# Design review: a minibinder against a Vibrio PAAR domain-containing protein

The target is a PAAR domain-containing protein from Vibrio.

Target sequence: MSRSVITKGCKTTTGGMVLSGVSNLPLFHSPITQIGTQATCPACKKGIGTIEPLEPVPFTVDHVQAALEGDIVACGCPKGSNTVIANSQSMTVSKQSNGHITVFEPTR

Starting binder sequence: GKIPVTLIVEFPNAREMRRERARLVAYVSRRADGPPRITEVERDGTATLILEFTIKGFANVLSAKAPAPNN

All structures and binding changes here come from a computational model that judges predicted interfaces, and none is measured.

## The first strand and the helix

Round 1 is the Val5Ala, Arg23Glu variant of the binder. The predicted verdict is a severely impaired binder, so the starting design remains the incumbent. Val5, on the binder's first strand, only grazes target His100 and Ile101, while Arg23, on the helix, hydrogen-bonds to the backbone of target Pro26. The variant has no reliable placement on the target. Glutamate cannot donate arginine's hydrogen bond, and alanine favors a strand less than valine does, so either replacement could be responsible.

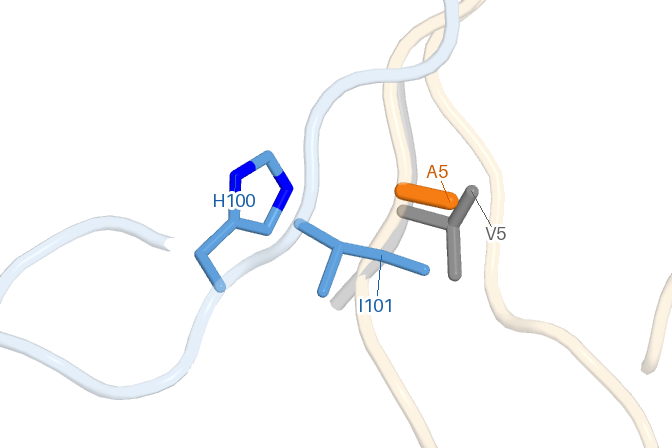
Val5Ala beside target His100 and Ile101, with the old side chain in gray, the new one in orange and target residues in blue. Throughout, dashed lines are the polar contacts of just the one model drawn; the text goes by what most predictions agree on, which may be fewer bonds.

Round 2 makes Glu10Ile, and the bottom line is much poorer predicted binding. Binder Glu10 lies against target Phe104, Pro106 and Thr107, pairs its backbone with Glu105, and hydrogen-bonds to both the backbone and side chain of Thr107. With isoleucine, the model finds no convincing complex. A branched hydrocarbon offers no side-chain hydrogen bonds, which suggests that this end of the strand needs glutamate's polar tip.

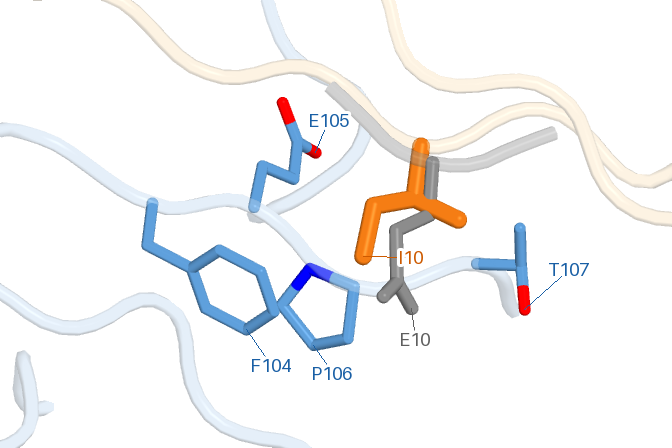
Glu10Ile with target Phe104, Glu105, Pro106 and Thr107.

## The fourth strand, its leading loop and the helix

In round 3, the sequence containing Ala59Leu is predicted to bind more tightly, and it becomes the incumbent. Ala59, on the binder's fourth strand, offers only a hydrogen bond from its backbone to target Thr60. Leu59 pairs backbone to backbone with target Pro58 and Thr60 and rests against Phe59. The larger nonpolar side chain probably helps seat the strand by covering that aromatic ring.

Other contacts move too. Binder Thr6 and Ile8 gain target Thr102, and binder Val61 gains target Leu25. Meanwhile binder Val9 eases away from target Glu105, and binder Leu62 leaves target Phe28 and Val61.

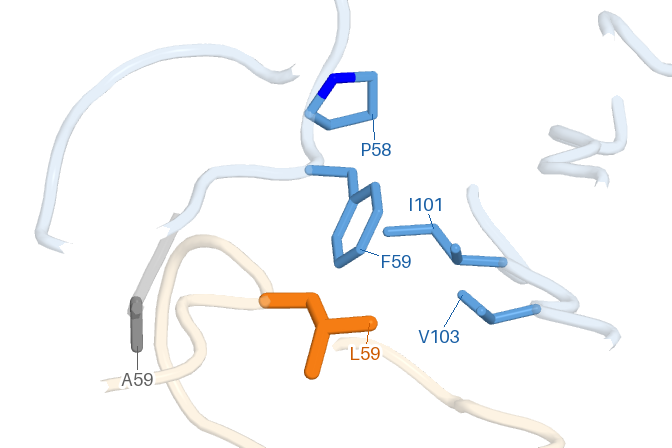
Ala59Leu with target Pro58, Phe59, Ile101 and Val103, the earlier binder overlaid on the new pose.

Round 4 combines Tyr27Val and Phe58Gln. Together the replacements boost predicted affinity, and both are carried forward. On the binder's helix, Val27 touches target Pro26 and Leu27 just as tyrosine does. In the loop before the fourth strand, Gln58 reaches target Pro58 and Thr60, where the previous incumbent's Phe58 meets only Pro58. This round alone cannot divide the credit.

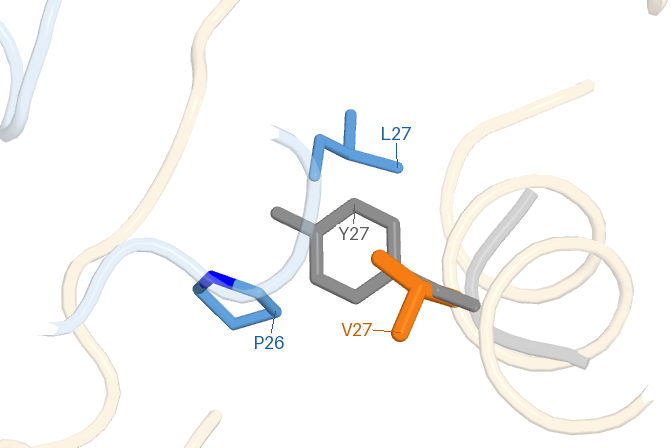
Tyr27Val with target Pro26 and Leu27.

Round 5 tries the reversal Gln58Phe, which makes the modelled interaction weaker than the incumbent's. Gln58 therefore stays, and its benefit is now isolated, at least alongside Val27. Both side chains contact target Pro58 and Thr60 in this comparison, so the contacts do not explain the difference. A polar amide may simply suit a partly exposed loop better than an aromatic ring.

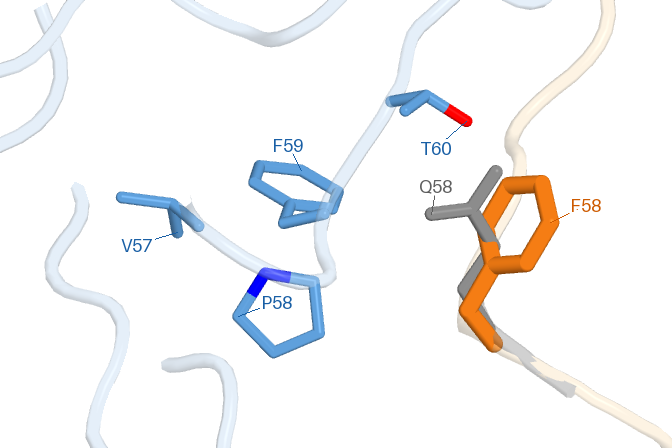
Gln58Phe with target Val57, Pro58, Phe59 and Thr60.

## Along the first strand

Round 6 is the Ile3Ala, Ile8Val variant, and the computed verdict is a greatly impaired binder. In the incumbent, Ile3 leans on target Ile101, while Ile8 covers target Thr102 and Phe104 and forms backbone hydrogen bonds with Val103 and Glu105. Neither smaller residue holds a consistent contact, and the binder shifts. Binder Arg23 also loses its bond to target Pro26, and binder Val61 loses target Leu25. Trimming nonpolar bulk plausibly loosens the strand, though neither replacement can be blamed individually.

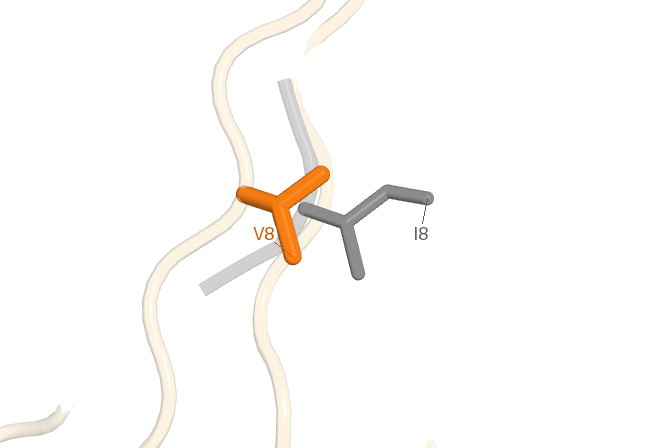
Ile8Val, with the earlier binder overlaid on the new pose and no target residue within drawing range.

Round 7 pairs Ile8Lys with Val9Asn. The bottom line is far poorer predicted binding, and the incumbent stands. Binder Ile8 has the extensive contacts just described, whereas Val9 merely brushes target Glu105. The variant cannot be placed with confidence. Two adjacent strand-favoring, nonpolar residues become polar at once, and the contacts make position 8 the more obvious suspect without proving it.

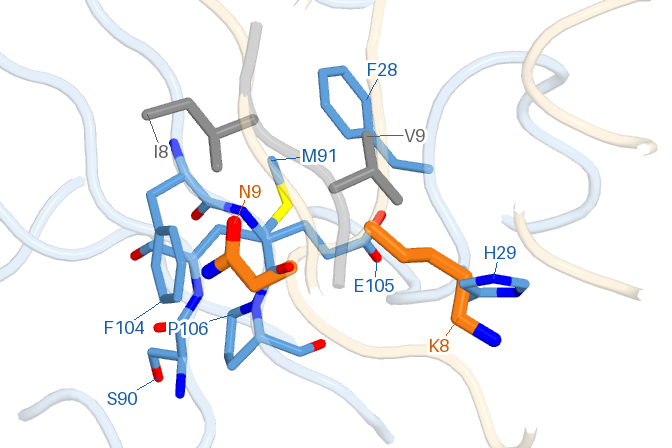
Ile8Lys and Val9Asn overlaid on the incumbent's pose, near target residues including Phe28, His29, Phe104 and Glu105.

In round 8, the sequence containing Ile8Lys alone is predicted to bind far more loosely. No dependable complex emerges, so this replacement is enough to upset the modelled interface. The likely reason is that target Thr102 and Phe104 suit isoleucine's compact hydrocarbon, whereas lysine brings flexibility and a charge to a stretch where the two backbones must pair.

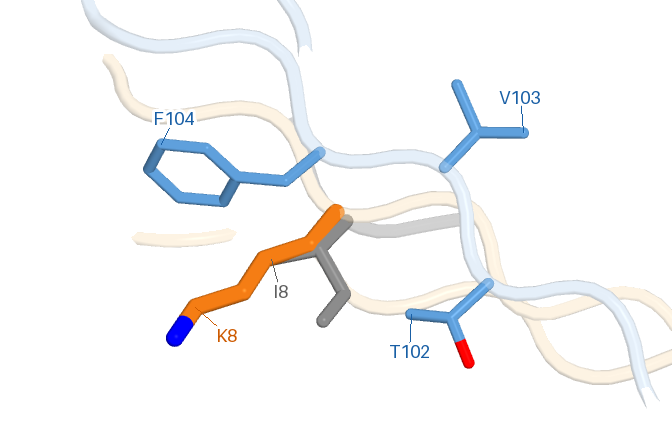
Ile8Lys overlaid on the incumbent's pose, with target Thr102, Val103 and Phe104.

Round 9 takes Val9Asn alone. The replacement severely compromises predicted affinity and is not kept. Again the binder has no trustworthy placement, a result that valine's faint contact with target Glu105 does not explain. Asparagine is less inclined to form a strand, and in this incumbent its surroundings may offer nothing to repay that cost.

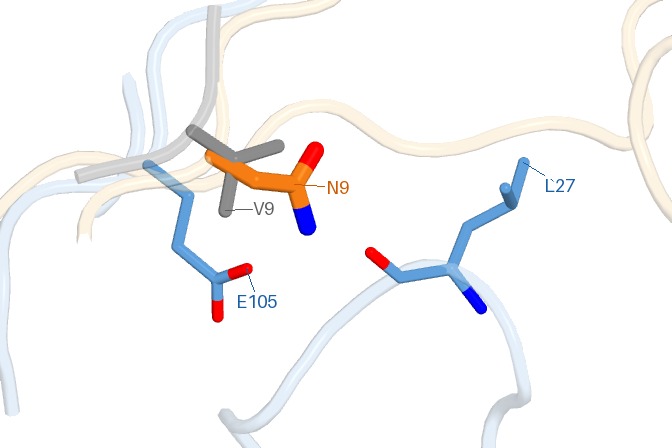
Val9Asn overlaid on the incumbent's pose, with target Leu27 and Glu105.

Round 10 makes Pro4Val, which leaves the predicted interaction about as strong as the incumbent's, so Pro4 stays. Either binder residue sits against target His100 and shares a backbone hydrogen bond with Ile101. Binder Thr6 loses its hydrogen bond to target His100 at no evident net cost. Position 4 appears to work through its backbone and a small nonpolar surface, which both residues supply.

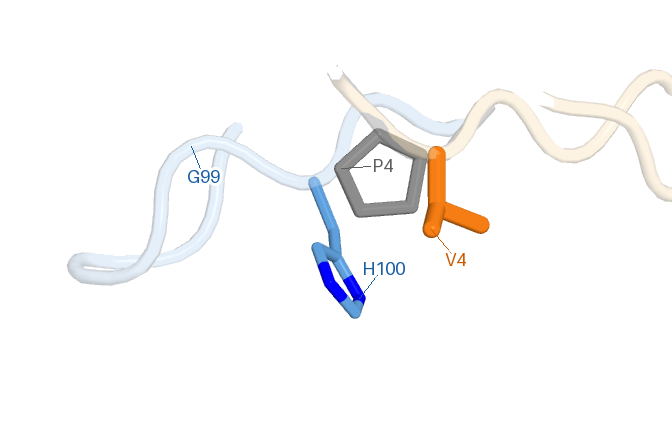
Pro4Val with target Gly99 and His100.

## The helix, the strand end and the loops

Round 11 is the Val27Lys variant. The predicted verdict is an impaired binder, and Val27 is retained. Valine contacts both target Pro26 and Leu27, but lysine keeps only Pro26. These target side chains form a nonpolar patch, and the lost leucine contact suggests that a charged residue covers it less well than valine or tyrosine.

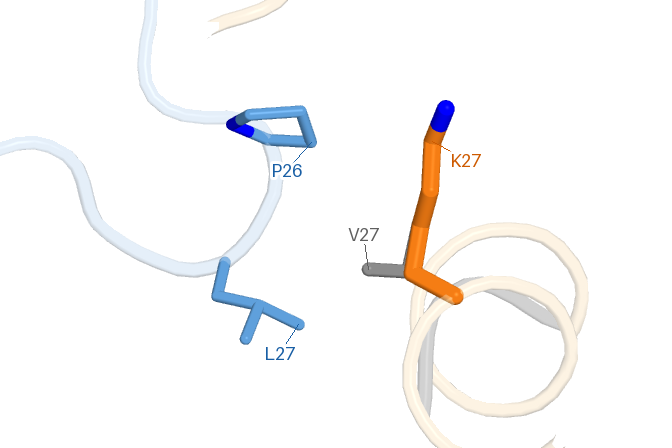
Val27Lys with target Pro26 and Leu27.

Round 12 joins Val9Asn and Gln58Phe, and the bottom line is much poorer computed binding. The incumbent's Val9 skims target Glu105 and its Gln58 meets target Pro58 and Thr60, but the variant's placement is too uncertain for contacts to be read. Each replacement is already unfavorable alone in this incumbent, and neither rescues the other.

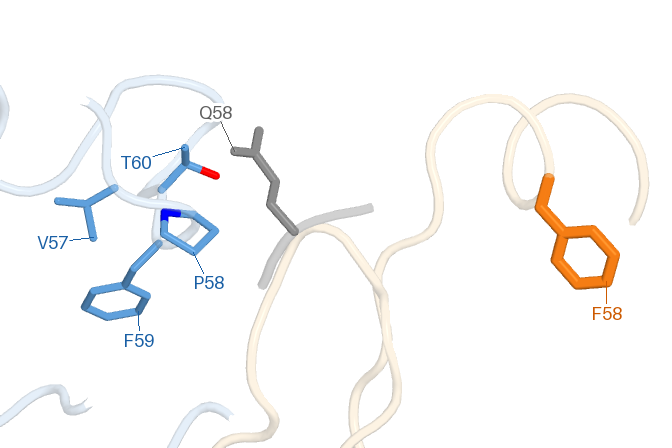
Gln58Phe overlaid on the incumbent's pose, with target Val57, Pro58, Phe59 and Thr60.

In round 13, the sequence containing Val5Gly and Glu10Leu is expected to bind much more loosely. Binder Val5 is marginal to the interface, while Glu10 still lies along target Phe104, Pro106 and Thr107 and pairs with the Glu105 backbone. The model settles on no clear arrangement for the variant. Leucine echoes the nonpolar change of round 2, but glycine could independently make the strand too flexible.

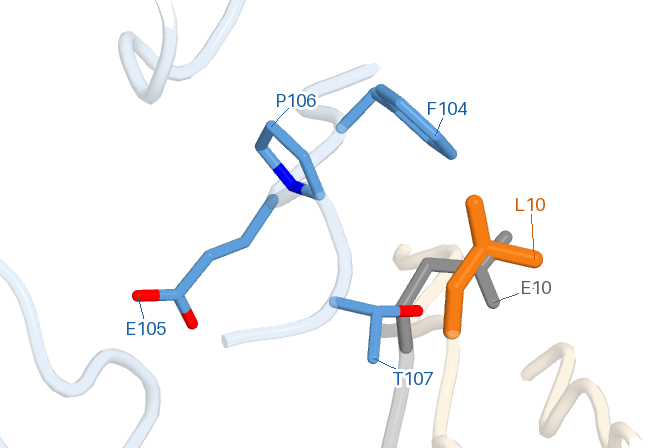
Glu10Leu with target Phe104, Glu105, Pro106 and Thr107.

Round 14 brings Glu10Tyr and Ser63Asn, which together sharply compromise predicted affinity. Ser63, in the loop after the binder's fourth strand, hydrogen-bonds to target Asp62 through both its backbone and its hydroxyl. The variant yields no credible docked structure. Asparagine may be too long to reproduce serine's geometry, and tyrosine may fit poorly by target Phe104 and Pro106, but the two effects are not separated.

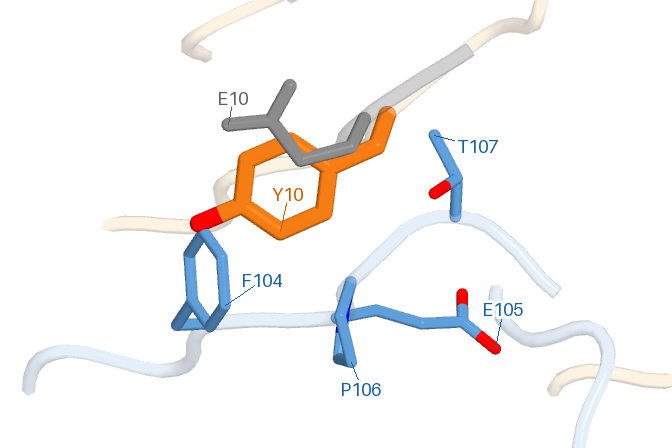
Glu10Tyr overlaid on the incumbent's pose, with target Phe104, Glu105, Pro106 and Thr107.

Round 15 combines Glu10Met and Ala64Ile. Relative to the incumbent, they make the modelled interaction far weaker, and neither is kept. Binder Ala64 nestles against target Asn24 and Pro26 and shares a backbone hydrogen bond with Asn24. In the variant the binder moves, and neither Met10 nor Ile64 maintains contact with the target. Isoleucine may crowd a close backbone approach, although losing Glu10 could be sufficient.

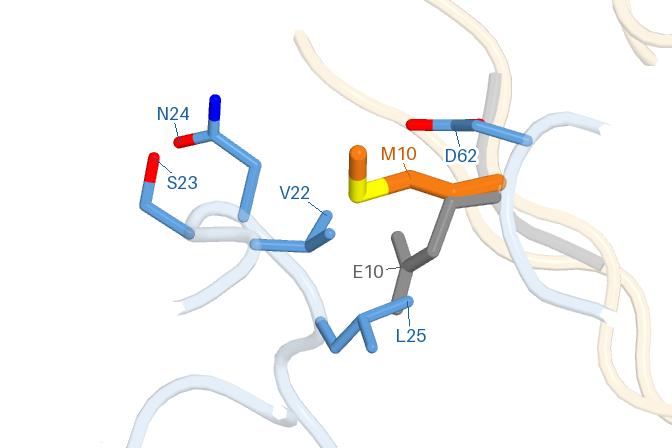
Glu10Met with target Val22, Ser23, Asn24, Leu25 and Asp62, the earlier binder overlaid on the new pose.

Round 16 is the Val9Asn, Val27Tyr variant. The predicted verdict is an improved binder, which becomes the incumbent. Where Val9 only grazes target Glu105, Asn9 hydrogen-bonds to the backbone of target Leu27. Binder Tyr27 keeps valine's contacts with target Pro26 and Leu27. Binder Leu7 gains target Leu27, while binder Val61 loses target Phe59.

Val9Asn is strongly unfavorable in every variant that carries Val27, so context matters here. Binder Leu7 loses target Leu27 in round 4, as tyrosine departs, and regains it as tyrosine returns. The larger ring may therefore hold that target loop where asparagine can reach it. Val27Tyr is not tested alone, however, so Asn9 could be either helpful or merely tolerated.

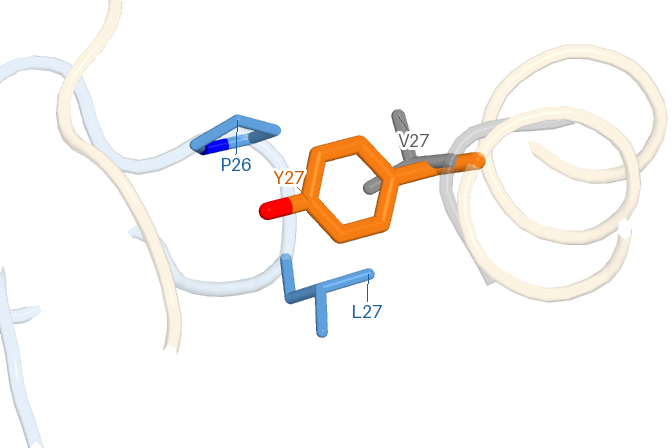
Val27Tyr with target Pro26 and Leu27.

## The whole interface

The round 16 design is the best overall and is predicted to bind far better than the start. It carries Val9Asn, Phe58Gln and Ala59Leu, with position 27 back at its original tyrosine.

Final binder sequence: GKIPVTLINEFPNAREMRRERARLVAYVSRRADGPPRITEVERDGTATLILEFTIKGQLNVLSAKAPAPNN

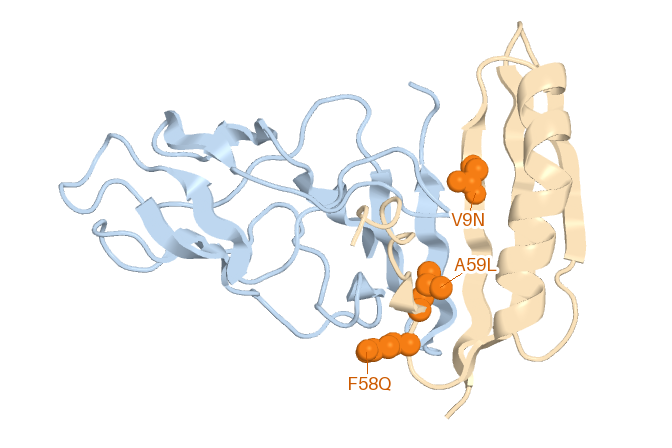
The final complex, with the target in pale blue, the binder in pale orange and side chains that differ from the start as orange spheres.

The predictions favor a binder that pairs backbones with two target strands and grips the loop around target Leu27. Along target Ile101 to Glu105, binder positions 4, 6, 8 and 10 supply the pairing. Position 4 accepts proline or valine, position 8 prefers isoleucine to lysine, and position 10 prefers glutamate. Every variant lacking Glu10 fares far worse, although only isoleucine is tested there alone.

Along target Pro58 to Asp62, the predictions favor polar glutamine at binder position 58 and nonpolar leucine at 59, against target Phe59. The small binder residues Ser63 and Ala64 are worth preserving, on the weaker evidence of paired replacements.

At the target loop, the favored design sets Leu7, Leu24, Tyr27 and Val61 around target Leu27, while binder Arg23 and Asn9 hydrogen-bond to the loop's backbone. The predictions argue against lysine at binder position 8 or 27, shrinking Ile3 and Ile8 together, and introducing Asn9 without Tyr27.